Engineer: The target, a thioredoxin domain-containing protein from Bacillales, is: MKEWSKEDINEVLKKEGVTVLYFYTPLCGTCQVAGKMISIVEHLVDEIPFGKADLNYFPKLAEYFSIESVPCLLIIKDGQVYEKVYAFKSVPDLLTLIQKYIND

The starting nanobody is: EVQLVESGGGLVQPGGSLTLSCAASGSVFNINEMAWYRQAPGKKRELVAGILINGTTYYMDSVKGRFTISRDNAKNSVYLQMNSLRAEDTAVYYCAAQQKRGGFYDVYWGQGTLVTVSS

Here is the predicted structure of the unmutated complex.
Amino acid sequence: MKEWSKEDINEVLKKEGVTVLYFYTPLCGTCQVAGKMISIVEHLVDEIPFGKADLNYFPKLAEYFSIESVPCLLIIKDGQVYEKVYAFKSVPDLLTLIQKYIND
Amino acid sequence: EVQLVESGGGLVQPGGSLTLSCAASGSVFNINEMAWYRQAPGKKRELVAGILINGTTYYMDSVKGRFTISRDNAKNSVYLQMNSLRAEDTAVYYCAAQQKRGGFYDVYWGQGTLVTVSS
């Protein structure tokens, strides 16, 4: 999963289509588990962009998206946030959630 | 070089409370994240809680509602308030901190403080 800059994220917010944006931190052990799940889903889906960002360096984006904790996955469609996920139960659950927005 | 020193560990009865403290000293420039980890005998070190410089917090599921992480940015210190302690919380608790220097991220670990929850 590619690390996104502020510029990458700003470009994603301007585009049409579905995007997955994942916020994590280096000291967050549970983010490692969530990140592995998201990377598996990225490999299975492959038709939409996935990116990750270290929340330590994006305090204004944390405020803008009202991010309350990490790990946090956003599903963005046409520049609008439709899902904000804090609980990562399984790869199948996450895949189903993301495919809902791709198949729309 | 950054040194992290934990304090506040000890023996406490089930249902009791403890406050852990950790202070960073030495070549401290900009600590953007601090966290608590713990390791029980025979188990892997596991995340307990973390806090970013902007106040965003995160917790492992088993401690949510019982533990509260906080920080004092002026003192480069992090605290863990542990309430409703259980035998399962018995472990050595480690402070961790992340500091960015130029293009590098440095992670530092403390020596640990023992928490024993026993009747």
């Amino acid at each position: 999963m590619k690390e996104w800059s502020k510029e990458d994220i700003n470009e994603v917010l301007k585009k049409e289509g579905v995007t997955v944006l994942y916020f994590y931190t280096p000291l967050c052990g549970t983010c490692q588990v969530a990140g592995k799940m998201i990377s598996i889903v990225e490999h299975l889906v492959d038709e939409i962009p996935f990116g990750k960002a270290d929340l330590n360096y994006f305090p204004k984006l944390a405020e803008y998206f009202s991010i309350e904790s990490v790990p946090c996955l956003l599903i963005i469609k046409d520049g609008q946030v439709y899902e904000k996920v804090y609980a990562f139960k399984s790869v199948p659950d996450l895949l189903t959630l993301i495919q809902k927005y791709i198949n729309d | 070089e950054v040194q992290l020193v934990e304090s506040g560990g000890g023996l406490v009865q089930p249902g009791g409370s403890l406050t852990l403290s950790c202070a960073a000293s030495g070549s401290v420039f900009n600590i953007n994240e601090m966290a608590w980890y713990r390791q029980a005998p025979g188990k892997k070190r596991e995340l307990v809680a973390g806090i970013l410089i902007n106040g965003t917090t995160y917790y492992m599921d088993s401690v949510k509602g019982r533990f509260t992480i906080s920080r004092d940015n002026a003192k480069n210190s992090v605290y863990l308030q542990m309430n409703s302690l259980r035998a399962e919380d018995t472990a050595v608790y480690y402070c961790a901190a992340q500091q960015k220097r130029g293009g590098f991220y440095d992670v530092y670990w403390g020596q640990g403080t023992l928490v024993t929850v026993s009747s």

Where do they meet?

Analyst: The site centres on the target's Thr25 to Cys28 loop, with helical residues including Leu55, Asn56 and Tyr57 and another loop carrying Ser69 and Val70. Numbering is sequential along each chain, with no antibody scheme. The structures and binding effects are all predictions and may be mistaken.

Engineer: The first step puts leucine in place of the binder's Asn54, in CDR2. What happens?

Analyst: Predicted binding is about the same, so the starting design remains the current lead. Asparagine grazes target Pro59 and Ala62, while leucine grazes only Pro59, probably burying little of its hydrophobic surface.

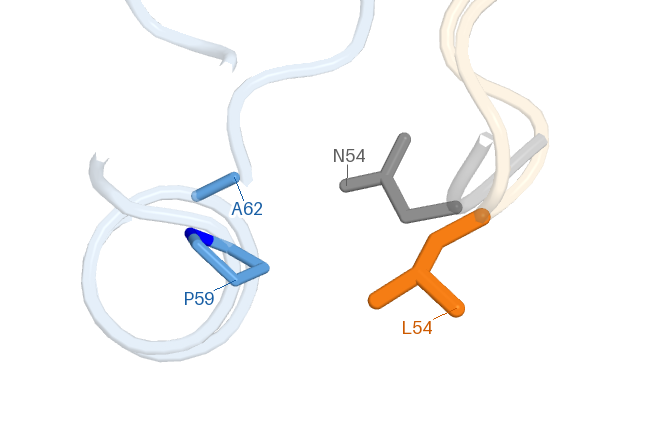
Leucine (orange) in place of binder Asn54 (gray), with target Pro59 and Ala62 (blue). These views use one predicted model apiece and draw its polar contacts as dashes; some don't hold up in repeat predictions, and the text doesn't count them.

Engineer: And glutamine in place of Asn54, with serine in place of Phe104 in CDR3?

Analyst: The pair is superior by the score and becomes the current lead. Glutamine, longer than asparagine, brushes target Leu55 as well as Pro59 and Ala62. Neither residue at 104 touches the target consistently. These contacts explain little, and neither mutation can be credited alone.

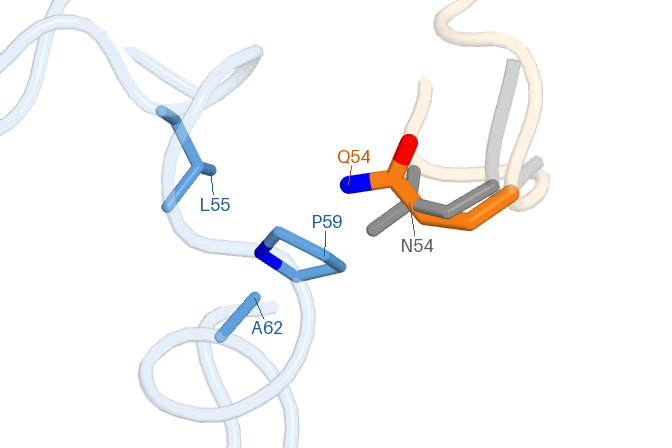
Glutamine in place of Asn54, with target Leu55, Pro59 and Ala62.

Engineer: What about glutamine in place of Leu52, in CDR2?

Analyst: That is predicted to weaken binding greatly, and it is dropped. Leucine rests against target Thr25, Leu55 and Asn56, where a polar amide may be costly to bury. The variant has no reliable pose, so its contacts are unknown.

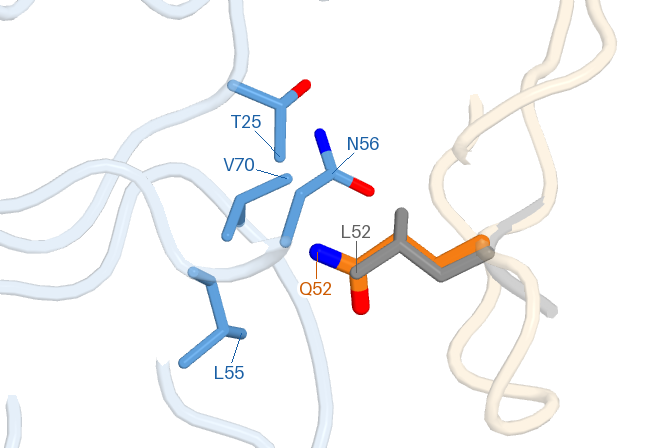
Glutamine in place of Leu52, overlaid on the lead's pose, with target Thr25, Leu55, Asn56 and Val70.

Engineer: Isoleucine in place of Thr56, in CDR2?

Analyst: The modelled interaction gets stronger, making this the current lead. Both side chains lie against target Ser69, and binder Leu52 loses its contact with target Asn56. Isoleucine may bury more nonpolar surface, though the contacts alone don't explain the gain.

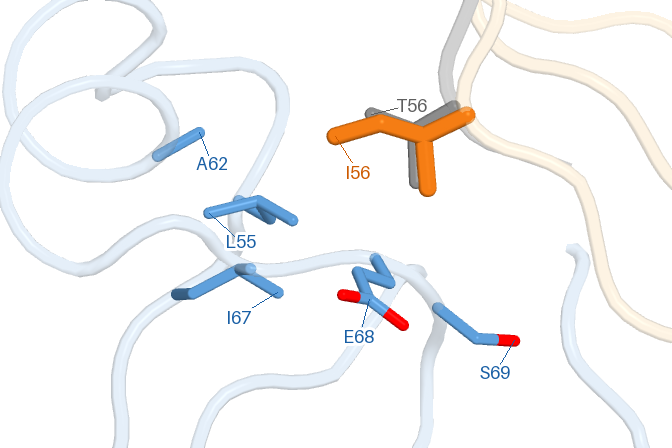
Isoleucine in place of Thr56, with target Leu55, Ala62, Ile67, Glu68 and Ser69.

Engineer: How does valine in place of neighbouring Thr57 fare?

Analyst: It is level by the score, so threonine stays. The hydrogen bond to target Ser69 uses this residue's backbone, which presumably explains why it survives the swap. Binder Leu52 regains target Asn56 without evident benefit.

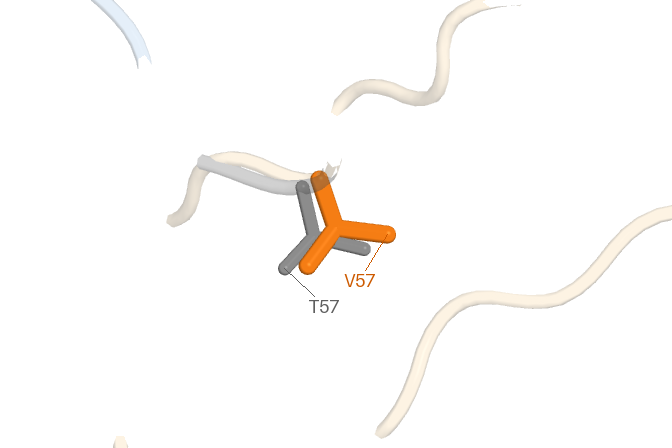
Valine in place of binder Thr57.

Engineer: Phenylalanine in place of Ala96, in CDR3?

Analyst: It is far inferior by the score and is set aside. Alanine lightly touches target Leu27 in the current lead. An aromatic ring probably has no room there, although the variant cannot be placed with confidence.

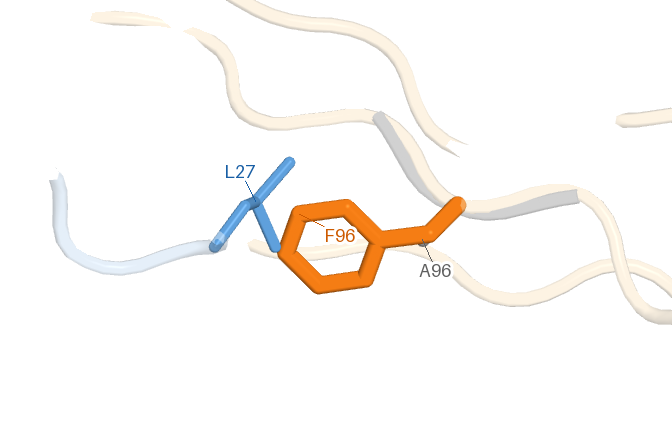
Phenylalanine in place of Ala96, overlaid on the lead's pose, with target Leu27.

Engineer: What does leucine in place of Tyr58 do in CDR2?

Analyst: The modelled interaction gets much weaker, so tyrosine stays. It sits against target Cys28 and Val70, a surface that a smaller, branched side chain may cover poorly. No dependable pose emerges for the variant.

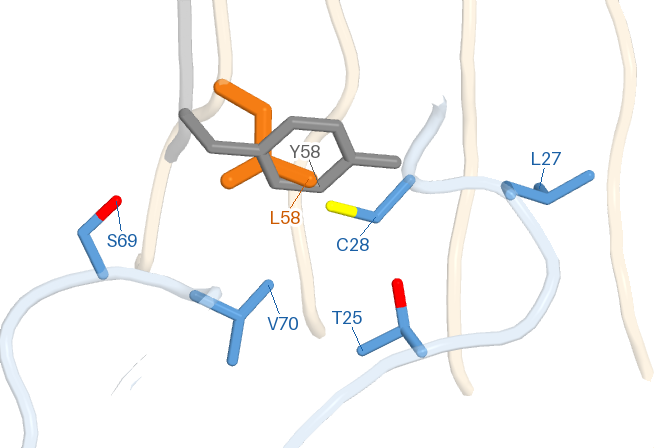
Leucine in place of Tyr58, with target Thr25, Leu27, Cys28, Ser69 and Val70.

Engineer: And phenylalanine in place of Tyr105, in CDR3?

Analyst: Predicted binding hardly moves, and the current lead stands. Both rings meet target Tyr57, and phenylalanine also reaches Asn56, so the hydroxyl seems dispensable.

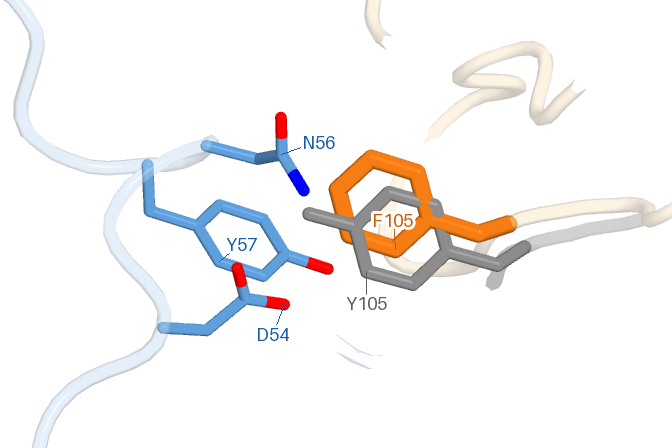
Phenylalanine in place of Tyr105, with target Asp54, Asn56 and Tyr57.

Engineer: The next step puts arginine in place of Lys100, in CDR3. What follows?

Analyst: This is predicted to strengthen binding and joins the current lead. Arginine keeps lysine's contact with target Tyr57 and adds a hydrogen bond to the backbone of target Asn56. Both are positively charged, so the gain plausibly comes from the guanidinium group's reach and extra donors.

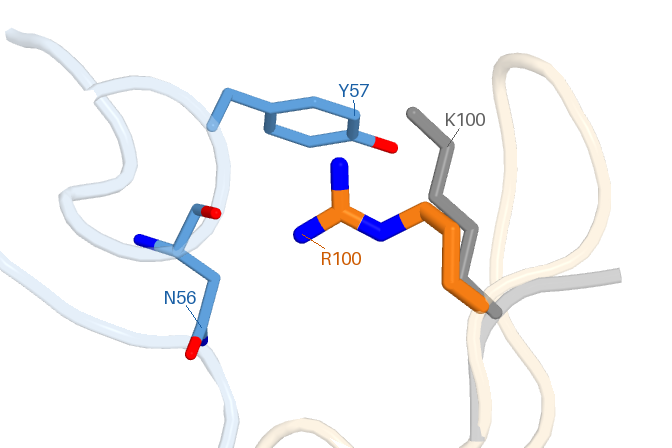
Arginine in place of Lys100, with target Asn56 and Tyr57.

Engineer: Valine in place of Gly102, in the same loop?

Analyst: It roughly ties by the score and isn't kept. Glycine skims target Tyr57, while valine makes no lasting contact, suggesting a peripheral position.

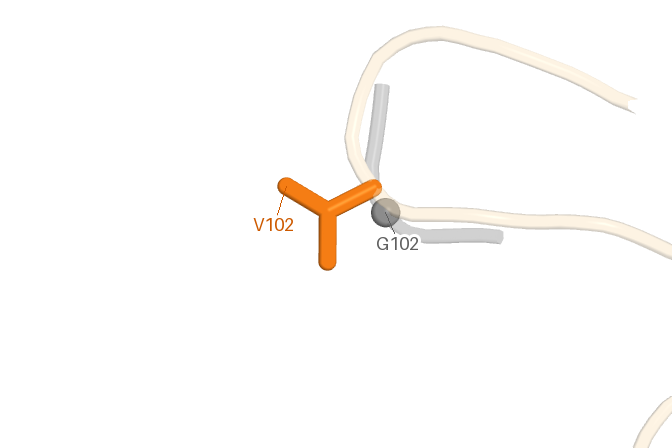
Valine in place of binder Gly102.

Engineer: What about tyrosine in place of Gly102, together with glutamine in place of Leu52?

Analyst: The pair is predicted to weaken binding sharply and is discarded. In the current lead, Leu52 meets target Thr25 and Leu55, and Gly102 just reaches Tyr57; the variant's pose is uncertain. Glutamine alone is already damaging, making it the likely cause, but tyrosine's own effect is unknown.

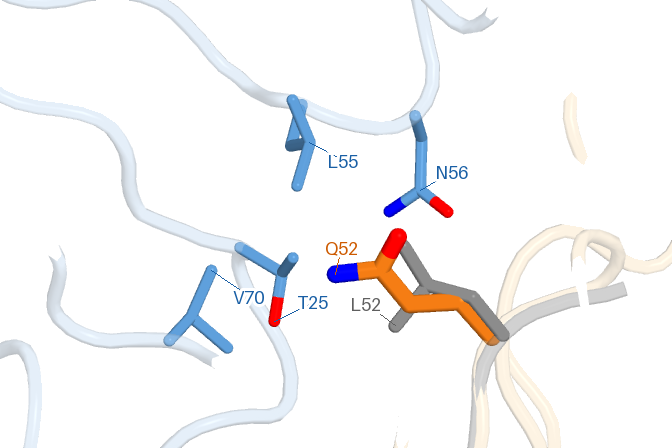
Glutamine in place of Leu52, overlaid on the lead's pose, with target Thr25, Leu55, Asn56 and Val70.

Engineer: Isoleucine in place of Val107, in CDR3?

Analyst: The modelled interaction is essentially unchanged, so valine remains. Either branched hydrophobic residue nestles against target Leu27, and the extra carbon apparently adds little.

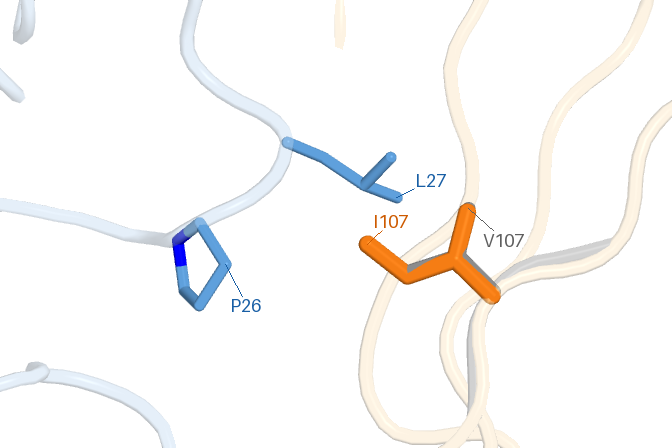
Isoleucine in place of Val107, with target Pro26 and Leu27.

Engineer: How about isoleucine in place of Asn32 in CDR1, with lysine in place of Arg100?

Analyst: That is inferior by the score, and neither is kept. Binder position 32 still touches target Asn56, and lysine still meets Tyr57, but the hydrogen bonds to Asn56 from binder Arg100 and Gln98 disappear. Undoing the arginine probably contributes; isoleucine's share can't be separated.

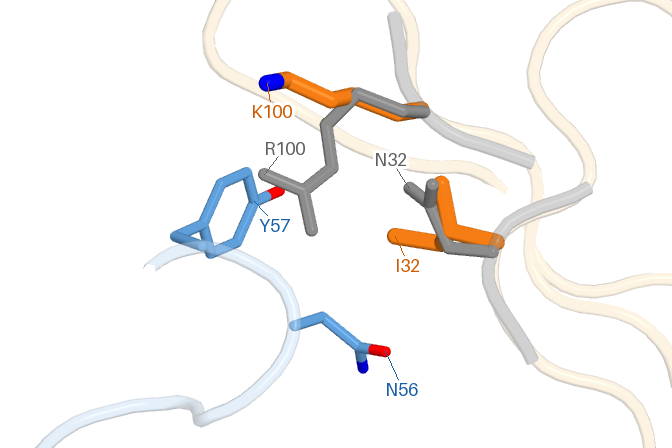
Lysine in place of Arg100 and isoleucine in place of Asn32, with target Asn56 and Tyr57.

Engineer: Lysine in place of Gln98, in CDR3?

Analyst: Binding is predicted to weaken greatly, so glutamine stays. Lysine retains the contacts with target Pro26 and Leu27 but trades the hydrogen bond to Asn56 for a salt bridge with Asp54. That charge pair may not repay the lost bond and the cost of stripping water from lysine.

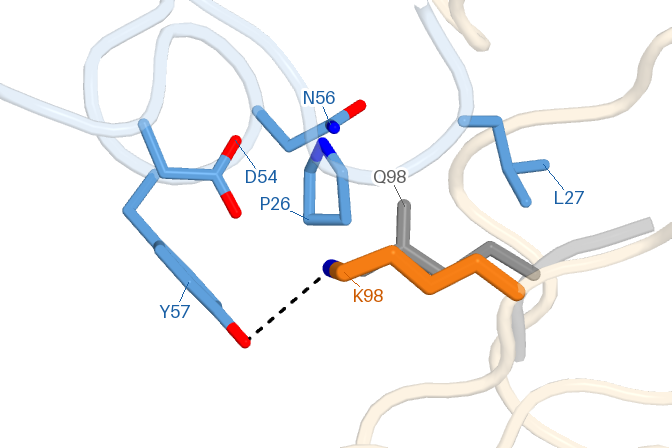
Lysine in place of Gln98, with target Pro26, Leu27, Asp54, Asn56 and Tyr57.

Engineer: And valine in place of Glu33, in CDR1?

Analyst: The modelled interaction gets far weaker, and the current lead holds. Valine still touches target Leu27 but cannot form glutamate's hydrogen bonds to Thr25 and Asn56. Binder Tyr37 also loses its bonds to the backbone of target Leu27 and Gly29, and binder Leu52 leaves Thr25. New contacts from binder Tyr37 and Tyr58 to that loop apparently don't compensate.

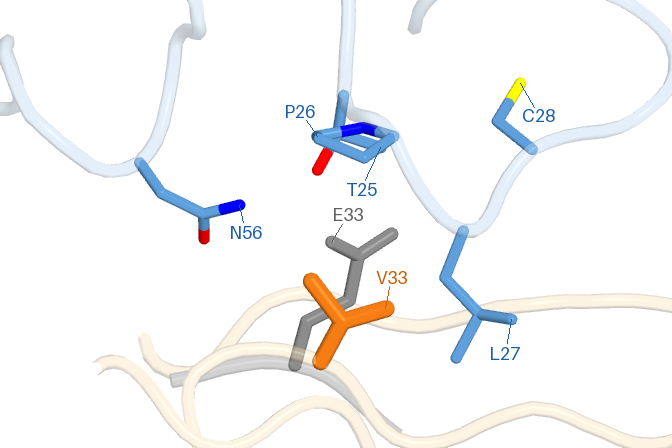
Valine in place of Glu33, with target Thr25, Pro26, Leu27, Cys28 and Asn56.

Engineer: Histidine in place of Leu52, in CDR2?

Analyst: By the score it is far inferior, so leucine remains against target Thr25 and Leu55. Like glutamine, histidine yields no trustworthy pose, suggesting that this patch prefers leucine's shape and nonpolar character.

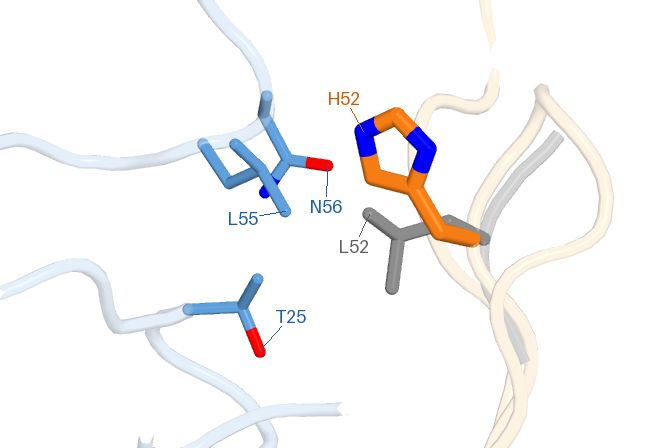
Histidine in place of Leu52, with target Thr25, Leu55 and Asn56.

Engineer: Which design ranks highest overall?

Analyst: The one carrying Gln54, Ile56, Arg100 and Ser104. It is far superior to the start by the score, and its interface is confidently predicted. Its sequence is: EVQLVESGGGLVQPGGSLTLSCAASGSVFNINEMAWYRQAPGKKRELVAGILIQGITYYMDSVKGRFTISRDNAKNSVYLQMNSLRAEDTAVYYCAAQQRRGGSYDVYWGQGTLVTVSS

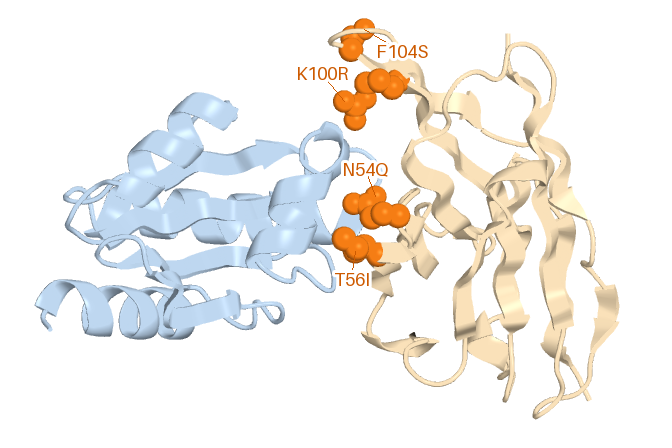
The final complex, with the target pale blue, the binder pale orange and side chains that differ from the start as orange spheres.

Engineer: So what does this target want from a binder?

Analyst: The predictions favor compact nonpolar residues around target Leu27: binder Ala35, Ala96, and valine or isoleucine at 107. They also favor hydrogen bonds to target Asn56 from binder Glu33, Gln98 and Arg100, with Glu33 additionally bonding to target Thr25 and framework Tyr37 to the nearby backbone. In CDR2, they prefer Leu52 against target Thr25 and Leu55, Ile56 against Ser69, and aromatic Tyr58 against Cys28 and Val70.

Binder positions 57, 102 and 105 tolerate the single mutations tried. What to avoid, by these predictions, is a polar residue at 52, a bulky ring at 96, leucine at 58, and giving up the hydrogen bonds at 33 or 98, even in exchange for a salt bridge.